Antibody Fv mutations against a DUF2384 domain-containing protein from Georgenia yuyongxinii

Target sequence: MTQIEAWLLGEPPLHELVRLLNAHLGTTLVAALSGATVSTLAERWAVVDGLVPSPPEEERLRAAHRIWMQLAAAEGSDVARAWFIGTNPVLDGIAPVMALREGRTKDVQDAATAFTTGTWAD

Starting heavy and light chains, each numbered sequentially: VH: EVQLVESGGGLVQPGGSLRLSCAASGFTISDNLMSWVRQAPGKGLEWVSVINQEGKTKYADSVKGRFTISRHNSKNTLYLQMNSLRAEDTAVYYCARTGYERMVWGQGTTVTVSS VL: DIVMTQSPSFLSASVGDRVTITCRASQGISWTLAWYQQKPGKAPKLLIYAAKNLKSGVPSRFSGSGSGTEFTLTISSLQPEDFATYYCQQLDYYGRLTFGQGTKLEIK

Co-folded model of the target and the binder:
């Protein structure tokens, strides 16, 4: 998704989105969940006119931001951070940050929705 | 201000029935996970039942088949229908908005089951 | 089902003491543990959520730590108002609450 497309859809500019994620999760975890191999990339993505993530990295970052906003609205930032880092039985016992790194963005979104609504996996 | 107010407690004979109510203000019950928790005199806290946003329910083994959790969305009120009451059901019953940081408790209503 | 076991069940201590209460889960629960204080005739009051986070308005002498199966609540310097019963509580990802049996903290 280009910056123009994001703006037209009402999403924040990508560097603002990454800056917010870095502030809450730290640059190491943000780089990891995006699939990047170098943790300093998360700092560089957060700068106006800075480095641009690849399309797969951007997809994961935008998914993480949407999920973050959902969780933080429901339970606050401290619970949202713990959720991203802790192992999750809905995700086969791995952490949401690792599942995002693996490209399982739909699975992580579904797990976040189940968490915020109390929906059980029957 | 988020608030939960329980009512409907009282003295009832074994085998009797009672319906507890919990009026919520400051938030929408149907948007939340809602629970009943009880505490027998001098004892610890015991989870009783939960209802989720979809209306699915779960119960502690000790109350299954006798208690029913429900809600009335337009009244923003949670209910606990208690049937076939036993002496061991004597407790203070708390209504709760279930969560981690956002957990909220009512002040409780007392149920006494005695001849 | 997860069982939460607190120790000790009863603790006698003096104002100014440091006390530690432990809660052990029968299975790993990661971060989903809370600590409550309850005084007679009152609803439980949340102290610590998500294992280590202090609820707003709770004095900084309270702290929580631990992960997995072993968690601790620490009061660094007891005050007269801290004599109460303390409970650990777990909320699982499926809406079920589980409580420890409680720890009664009394003045020596």
């Amino acid at each position: 998704m280009t910056q123009i497309e994001a703006w037209l859809l009402g999403e924040p500019p990508l560097h603002e989105l990454v800056r917010l994620l870095n502030a809450h999760l730290g640059t190491t975890l943000v780089a990891a969940l995006s699939g990047a191999t170098v943790s300093t990339l998360a700092e560089r993505w957060a700068v106006v006119d800075g480095l641009v993530p690849s399309p797969p990295e951007e997809e994961r970052l935008r998914a993480a931001h949407r999920i973050w906003m959902q969780l933080a609205a429901a339970e606050g930032s401290d619970v949202a951070r713990a959720w991203f880092i802790g192992t999750n039985p809905v995700l086969d016992g791995i952490a949401p940050v690792m599942a995002l790194r693996e490209g399982r963005t739909k699975d992580v979104q579904d797990a976040a929705t189940a968490f915020t609504t109390g929906t059980w996996a029957d | 201000e988020v608030q939960l107010v329980e009512s409907g407690g009282g003295l009832v004979q074994p085998g009797g029935s009672l319906r507890l109510s919990c009026a919520a203000s400051g938030f929408t019950i149907s948007d939340n996970l809602m629970s009943w928790v009880r505490q027998a005199p001098g004892k610890g806290l015991e989870w009783v039942s939960v209802i989720n946003q979809e209306g699915k329910t779960k119960y502690a083994d000790s109350v299954k088949g006798r208690f029913t959790i429900s809600r009335h969305n337009s009244k923003n009120t949670l209910y606990l229908q208690m049937n076939s009451l036993r002496a061991e059901d004597t407790a203070v019953y708390y209504c709760a908005r279930t969560g981690y940081e956002r957990m909220v408790w009512g002040q409780g209503t007392t149920v006494t089951v005695s001849s | 089902d997860i069982v939460m076991t607190q120790s000790p069940s009863f603790l006698s201590a003096s104002v100014g003491d440091r006390v530690t209460i432990t809660c052990r889960a029968s299975q790993g629960i990661s971060w989903t543990l809370a600590w409550y204080q309850q005084k007679p005739g009152k609803a439980p009051k949340l102290l610590i959520y998500a294992a280590k986070n202090l609820k707003s308005g709770v004095p900084s002498r309270f702290s929580g730590s631990g992960s997995g199966t072993e968690f601790t609540l620490t009061i660094s310097s007891l005050q007269p108002e801290d004599f109460a019963t303390y409970y650990c509580q777990q909320l699982d990802y499926y809406g079920r609450l589980t409580f420890g049996q409680g720890t009664k903290l009394e003045i020596k």

All structures and binding effects described here were computed, and none was measured.

According to the structural model, the first candidate, heavy K58Y/R102E, greatly decreased binding to the target. In the starting design, heavy Lys58 in CDR-H2 had rested against target Trp120, and heavy Arg102 in CDR-H3 had hydrogen-bonded to the backbone of target Ala74 beside target Glu75. A new acid near that glutamate might have been unfavorable, but the candidate could not be placed reliably, so the cause stayed open.

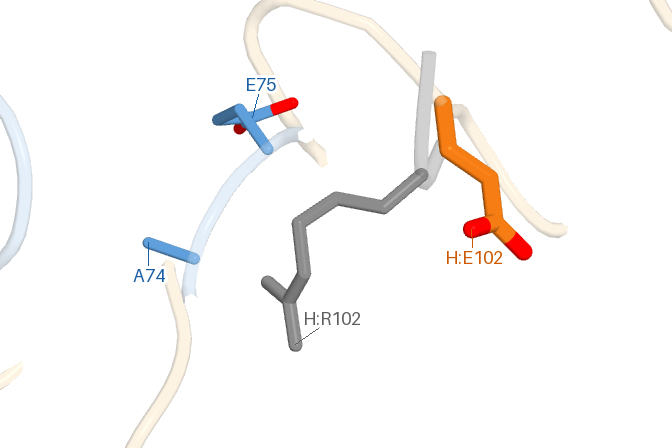
Heavy R102E laid onto the parent pose near target Ala74 and Glu75, with the old side chain gray, the new one orange and target residues blue. These views use one predicted model apiece and draw its polar contacts as dashes; the text follows the consensus of the predictions, so the two can differ.

As far as predicted binding went, light Y93F/G95R in CDR-L3 was beneficial. Light Phe93 kept the tyrosine's packing against target Trp83, Asn88, Pro89 and Phe115, suggesting that the hydroxyl was dispensable. Light Gly95 had only grazed target Trp120, whereas the arginine could donate a hydrogen bond to the backbone of target Phe115. Light Trp31 also gained a bond to the target Ala82 backbone, while light Tyr94 lost its bond to target Trp120. The pair, whose effects were not separated, became part of the parent sequence.

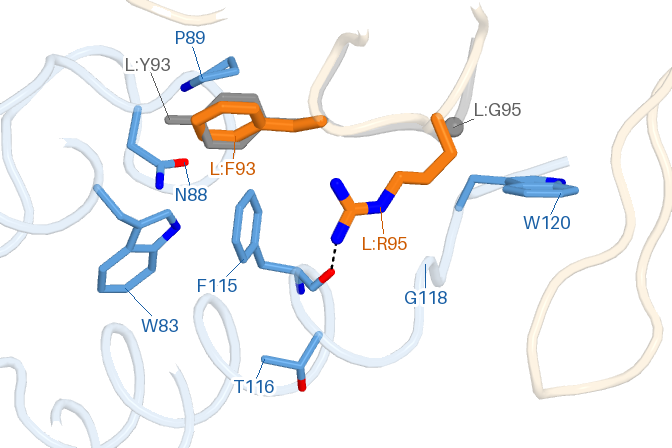
Light Y93F/G95R with target Trp83, Asn88, Pro89, Phe115 and Trp120.

Under heavy K58R/R102E, the computed affinity hardly moved, and the parent sequence was kept. Heavy Arg58 preserved the lysine's positive charge and its packing on target Trp120. Heavy Glu102 gave up the arginine's contacts with target Ala74 and Glu75, while light Ser30 and Tyr94 made new contacts elsewhere. R102E could thus be tolerated, which shifted suspicion for the first result toward K58Y, although the background had changed.

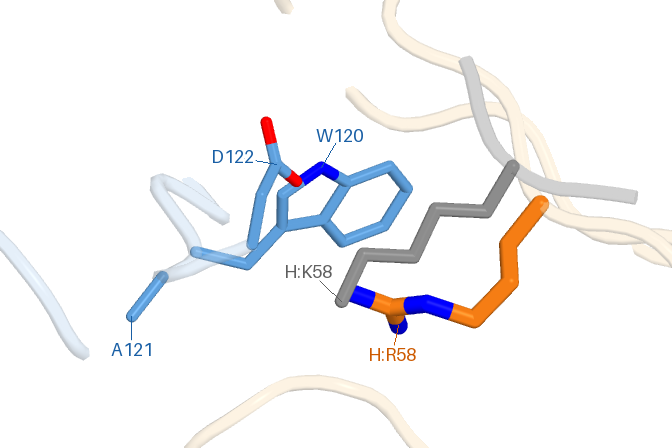
Heavy K58R with target Trp120, Ala121 and Asp122.

For heavy L33S/Y100T, the prediction was a binder likely far looser than the parent sequence, with no dependable pose. Heavy Leu33 in CDR-H1 had lain against target Thr117 and Gly118. Heavy Tyr100 in CDR-H3 had covered target Glu75, Val79 and Phe115, bonding to Glu75 through its backbone. Two small polar residues probably could not bury as much surface, but the loss could not be assigned to either one. The pair was discarded.

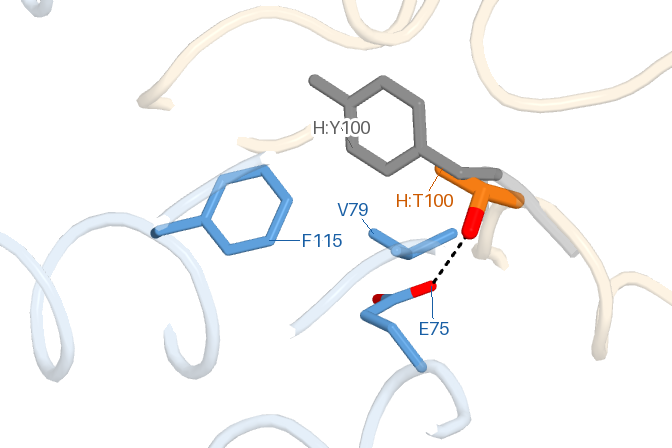
Heavy Y100T with target Glu75, Val79 and Phe115.

Heavy N52G with light S30R seemed to diminish predicted affinity sharply and was dropped. Heavy Asn52 in CDR-H2 had hydrogen-bonded to the target Gly118 backbone and packed on target Gly118 and Trp120; glycine merely brushed target Thr117. In CDR-L1, light Arg30 bonded to the backbone of target Thr87, which the serine had hardly reached. That gain apparently did not offset the missing asparagine and a lost contact between light Phe93 and target Trp83.

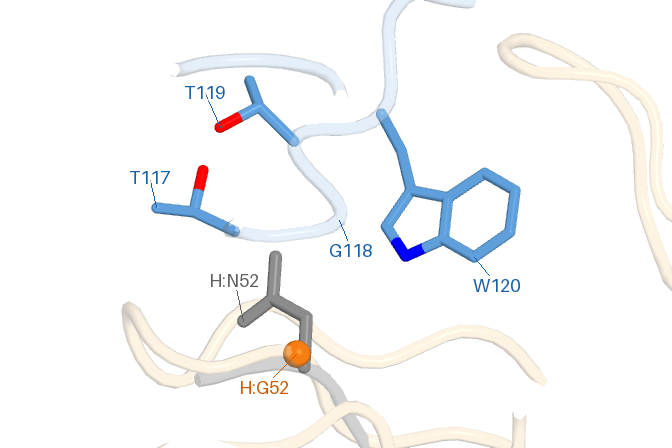
Heavy N52G with target Thr117, Gly118, Thr119 and Trp120.

It appeared that heavy N52K with light F93D left modelled affinity much lower, so the parent sequence stood. Heavy Lys52 reproduced the asparagine's contacts with target Gly118 and Trp120. Light Asp93, however, lost the ring's packing across target Trp83, Asn88, Pro89 and Phe115 and made only glancing contacts. A short, charged side chain facing this largely nonpolar patch was the likelier problem.

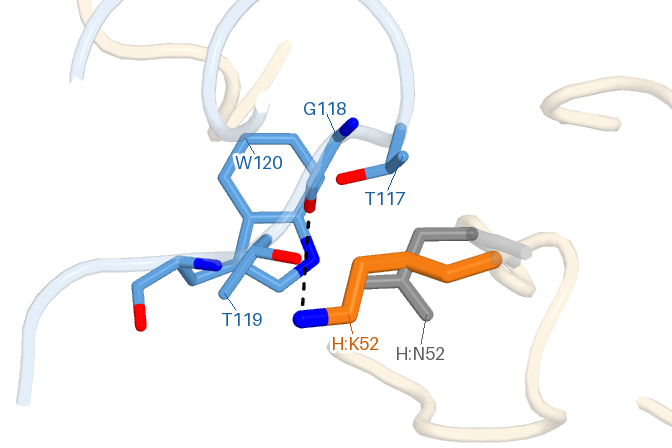
Heavy N52K with target Thr117, Gly118, Thr119 and Trp120.

According to the structural model, heavy L33P increased binding, and it was carried into the parent sequence. The contacts did not explain why. Proline only skimmed target Thr117, where leucine had packed on Thr117 and Gly118, and heavy Gln53 lost a bond to the target Thr116 backbone. Proline restricts the backbone and might have steadied CDR-H1, but that remained conjecture.

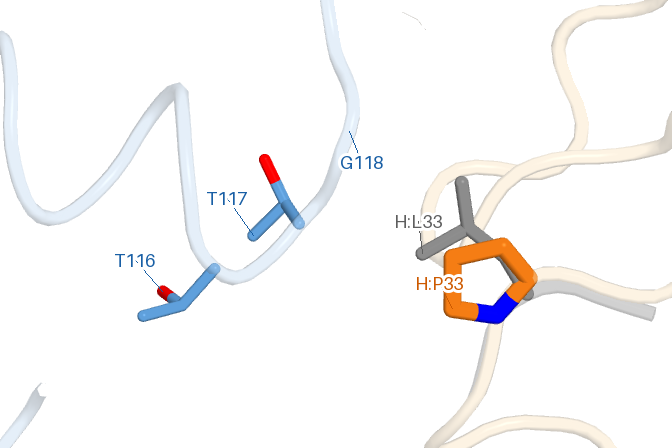
Heavy L33P with target Thr116, Thr117 and Gly118.

In terms of predicted binding, heavy Y100W with light Y49F was about neutral and was not adopted. Heavy Trp100 still covered target Glu75, Val79 and Phe115, though without the backbone bond to Glu75. Light Phe49, in the framework, stayed against target Asp78 and Val79 but lacked the hydroxyl that had bonded to Asp78. Aromatic packing at these two positions seemed to matter more than those hydrogen bonds.

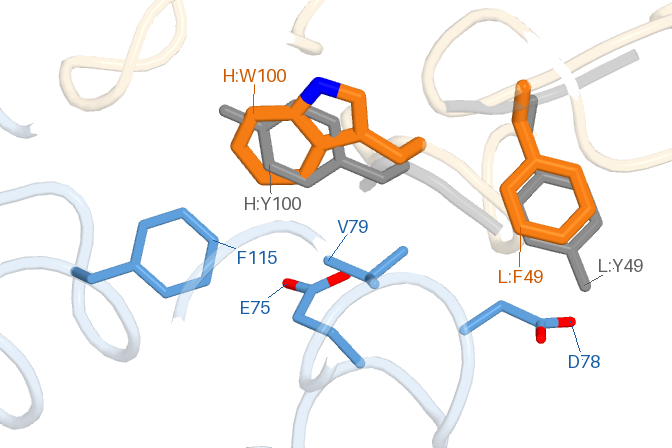
Heavy Y100W and light Y49F with target Glu75, Asp78, Val79 and Phe115.

Under heavy G99S/E101R in CDR-H3, the computed affinity moved upward. Heavy Ser99 hydrogen-bonded to target Glu75, which the glycine had scarcely contacted. Heavy Glu101 had sat near the like charge of target Asp78; the arginine removed that pairing, packed on target Glu75 and bonded to it through the backbone. A small donor and a positive charge plausibly suited this acidic helix. Heavy Asn52 also gained packing on target Thr119, and light Arg95 a bond to the target Thr116 backbone. Both mutations joined the parent sequence.

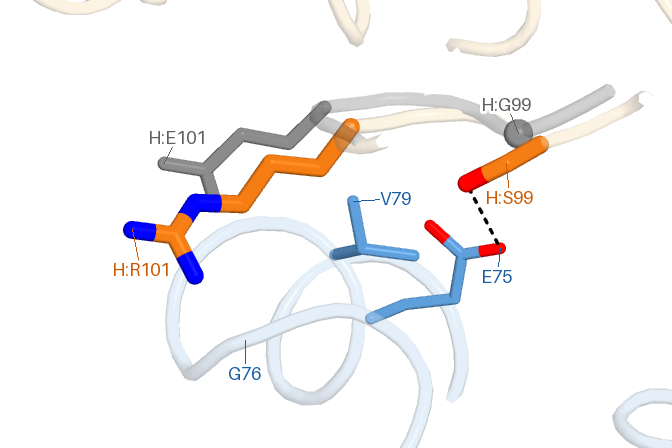
Heavy G99S/E101R with target Glu75, Gly76 and Val79.

The prediction for heavy K56Y/S99K was a binder likely much looser than the parent sequence, which was retained. Heavy Lys56 in CDR-H2 had formed a salt bridge with target Asp122, packed on target Trp120 and bonded to its backbone; tyrosine held no lasting contact. Heavy Lys99 lost the serine's bond to target Glu75 despite its complementary charge, perhaps because it was too long. The pose shifted, and heavy Asn52 lost its bonds to target Gly118 and Thr119.

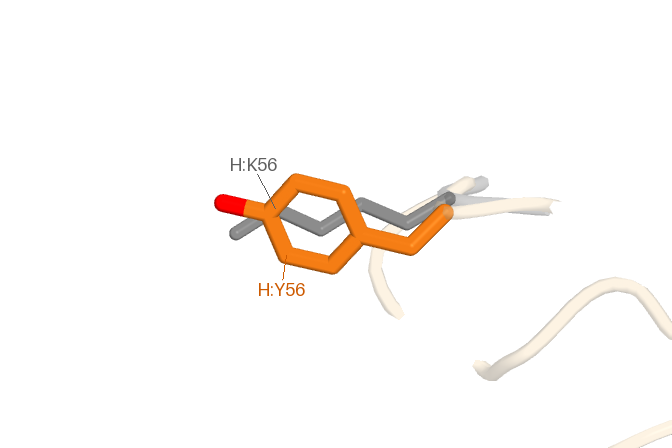
Heavy K56Y with the parent laid onto the new pose and no target residue close enough to draw.

Heavy K58V with light F93I seemed to weaken predicted affinity greatly and was set aside. Heavy Val58 still packed on target Trp120 but lacked the lysine's charge. Light Ile93 contacted target Pro89, Val90 and Phe115, losing the ring's reach to target Trp83 and Asn88. Together with F93D, this suggested that the patch preferred a flat aromatic ring to a merely hydrophobic residue, though neither mutation was tested alone.

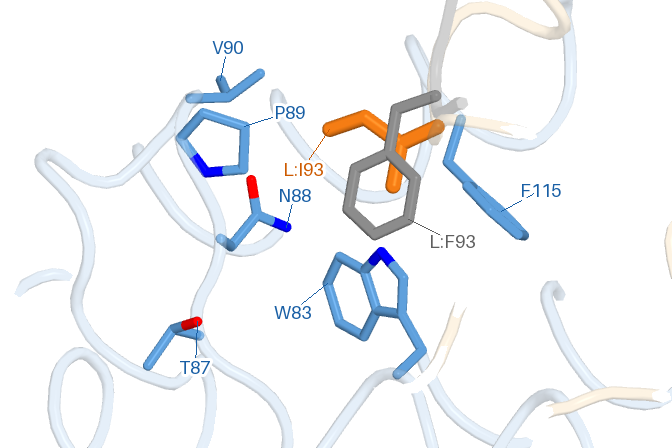
Light F93I with target Trp83, Asn88, Pro89, Val90 and Phe115.

It appeared that heavy E54H/K58Y left modelled affinity far lower, and the parent sequence was unchanged. Heavy His54 in CDR-H2 remained against target Thr119 but lost the glutamate's hydrogen bond to it, and heavy Tyr58 did not maintain the lysine's contact with target Trp120. Neighboring heavy Asn52, Gln53 and Lys56 each lost a bond too, as though the loop had loosened along the target's C-terminal tail. Both candidates containing K58Y had now fared poorly.

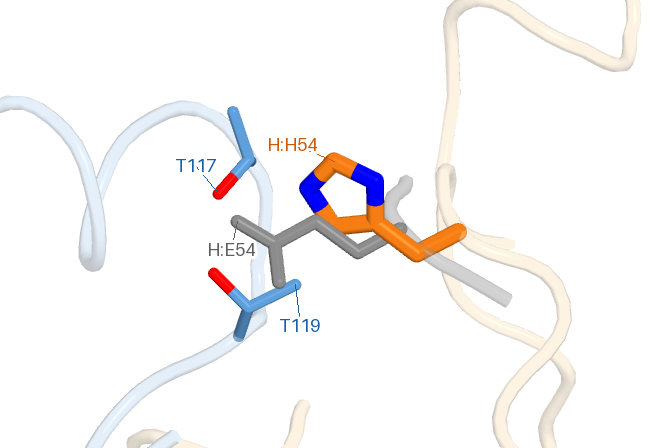
Heavy E54H with target Thr117 and Thr119.

According to the structural model, heavy P33R/Y100E decreased binding by a wide margin and was not kept. Heavy Arg33 went beyond the proline's faint contacts, packing on target Gly118 and bonding to the target Phe115 backbone. Heavy Glu100 retained the tyrosine's partners but put an acid against target Glu75 and the nonpolar Val79 and Phe115. That mismatch, or the loss of heavy Asn52 and Gln53 bonds to the tail, might have outweighed the new contacts.

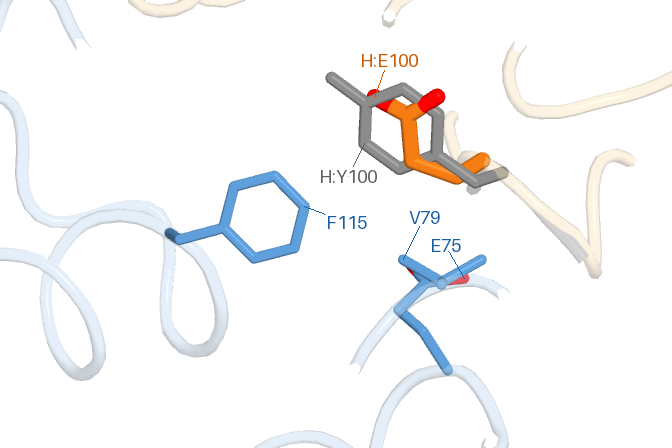
Heavy Y100E with target Glu75, Val79 and Phe115.

As far as predicted binding went, heavy N52R/K56H was strongly detrimental and was dropped. Heavy Arg52 kept the bond to target Gly118 and formed a salt bridge with target Asp122, but lost the asparagine's contacts with target Thr119. Heavy His56 kept none of the lysine's interactions. Heavy Lys58 turned from target Trp120 to Asp122, and heavy Glu54 lost its bond to target Thr119. New salt bridges apparently could not replace the original network.

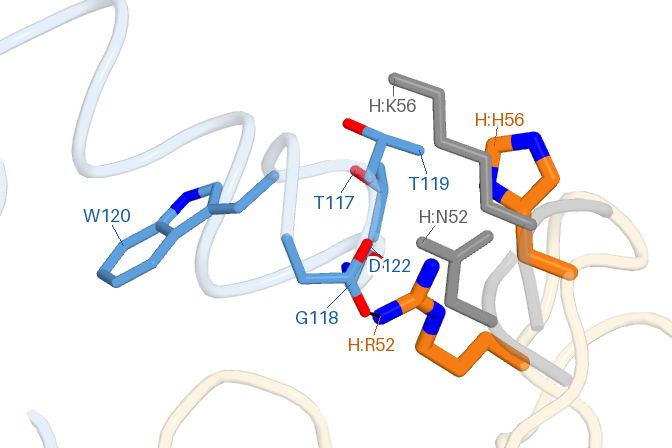
Heavy N52R/K56H with target Gly118, Thr119, Trp120 and Asp122.

Under heavy Q53I/E54L, the computed affinity moved downward, so the parent sequence stayed. Heavy Ile53 preserved the glutamine's packing and backbone-to-backbone bond with target Thr117. Heavy Leu54 packed on target Thr119 but could not hydrogen-bond as the glutamate had, and heavy Lys56 and light Arg95 each lost a bond to the target backbone. As with E54H, the result pointed to a preference for the glutamate's bond to target Thr119.

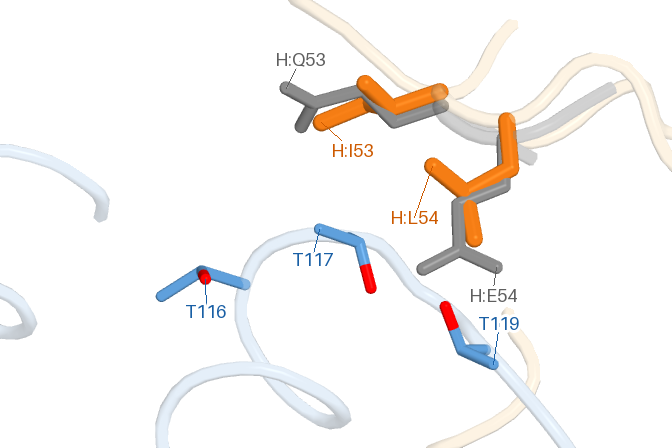
Heavy Q53I/E54L with target Thr116, Thr117 and Thr119.

For heavy K56Y/R102F, the prediction was a binder likely looser than the parent sequence, and it was not adopted. Heavy Tyr56 packed on target Trp120 this time, but again lacked the lysine's backbone bond and its salt bridge to target Asp122. Heavy Phe102 traded the arginine's bond to target Ala74 for packing on Ala74 and Glu75. Since an earlier candidate had tolerated losing heavy Arg102, the missing lysine was the more probable cause.

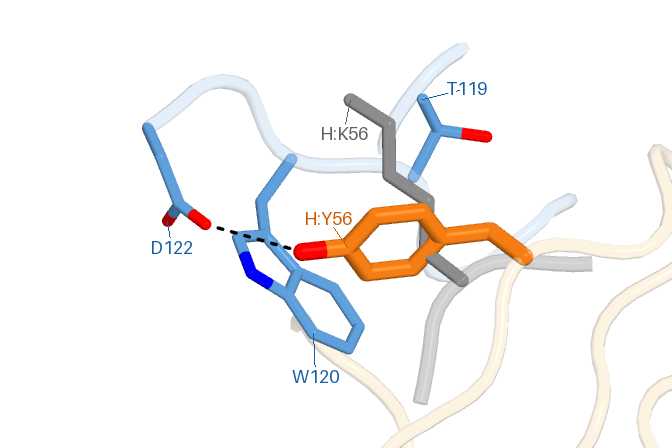
Heavy K56Y with target Thr119, Trp120 and Asp122.

The best design overall carried heavy L33P/G99S/E101R and light Y93F/G95R. It had a confidently modelled interface and was predicted to bind far better than the starting design.

Final sequence: VH: EVQLVESGGGLVQPGGSLRLSCAASGFTISDNPMSWVRQAPGKGLEWVSVINQEGKTKYADSVKGRFTISRHNSKNTLYLQMNSLRAEDTAVYYCARTSYRRMVWGQGTTVTVSS VL: DIVMTQSPSFLSASVGDRVTITCRASQGISWTLAWYQQKPGKAPKLLIYAAKNLKSGVPSRFSGSGSGTEFTLTISSLQPEDFATYYCQQLDFYRRLTFGQGTKLEIK

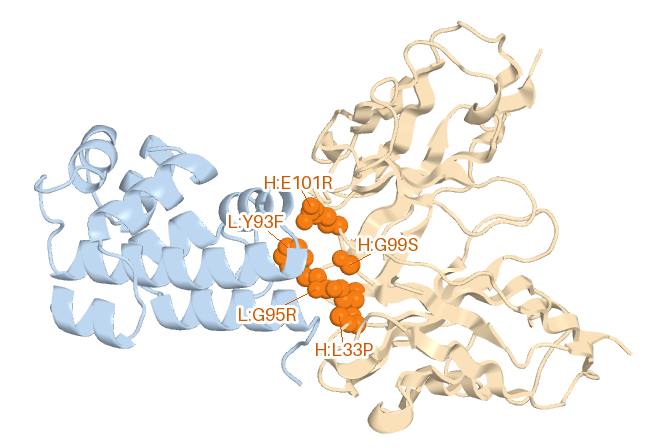
The final complex, with the target pale blue, the binder pale orange and side chains that differ from the start as orange spheres.

Although most mutations were assessed only in pairs, the predictions favored distinct chemistry at three parts of the target. On its largely nonpolar surface around Val79, Trp83, Pro89 and Phe115, they favored aromatic rings: phenylalanine at light 93, tyrosine or tryptophan at heavy 100, and light Trp31, which was never varied. At the target's acidic Glu75 and Asp78, they favored a small donor at heavy 99 together with arginine at heavy 101, while heavy 102 and the hydroxyl of light Tyr49 seemed less critical. Along the tail from target Phe115 to Asp122, they favored precisely placed polar groups: light Arg95 for the backbone, heavy Asn52 and Glu54 for target Gly118 and Thr119, heavy Lys56 for target Trp120 and Asp122, and lysine or arginine at heavy 58. Proline was preferred at heavy 33, for reasons the contacts did not reveal.

The predictions argued against nonaromatic residues at light 93 or heavy 100, tyrosine at heavy 58, and replacing heavy Asn52, Glu54 or Lys56, even where the substitute offered a new contact.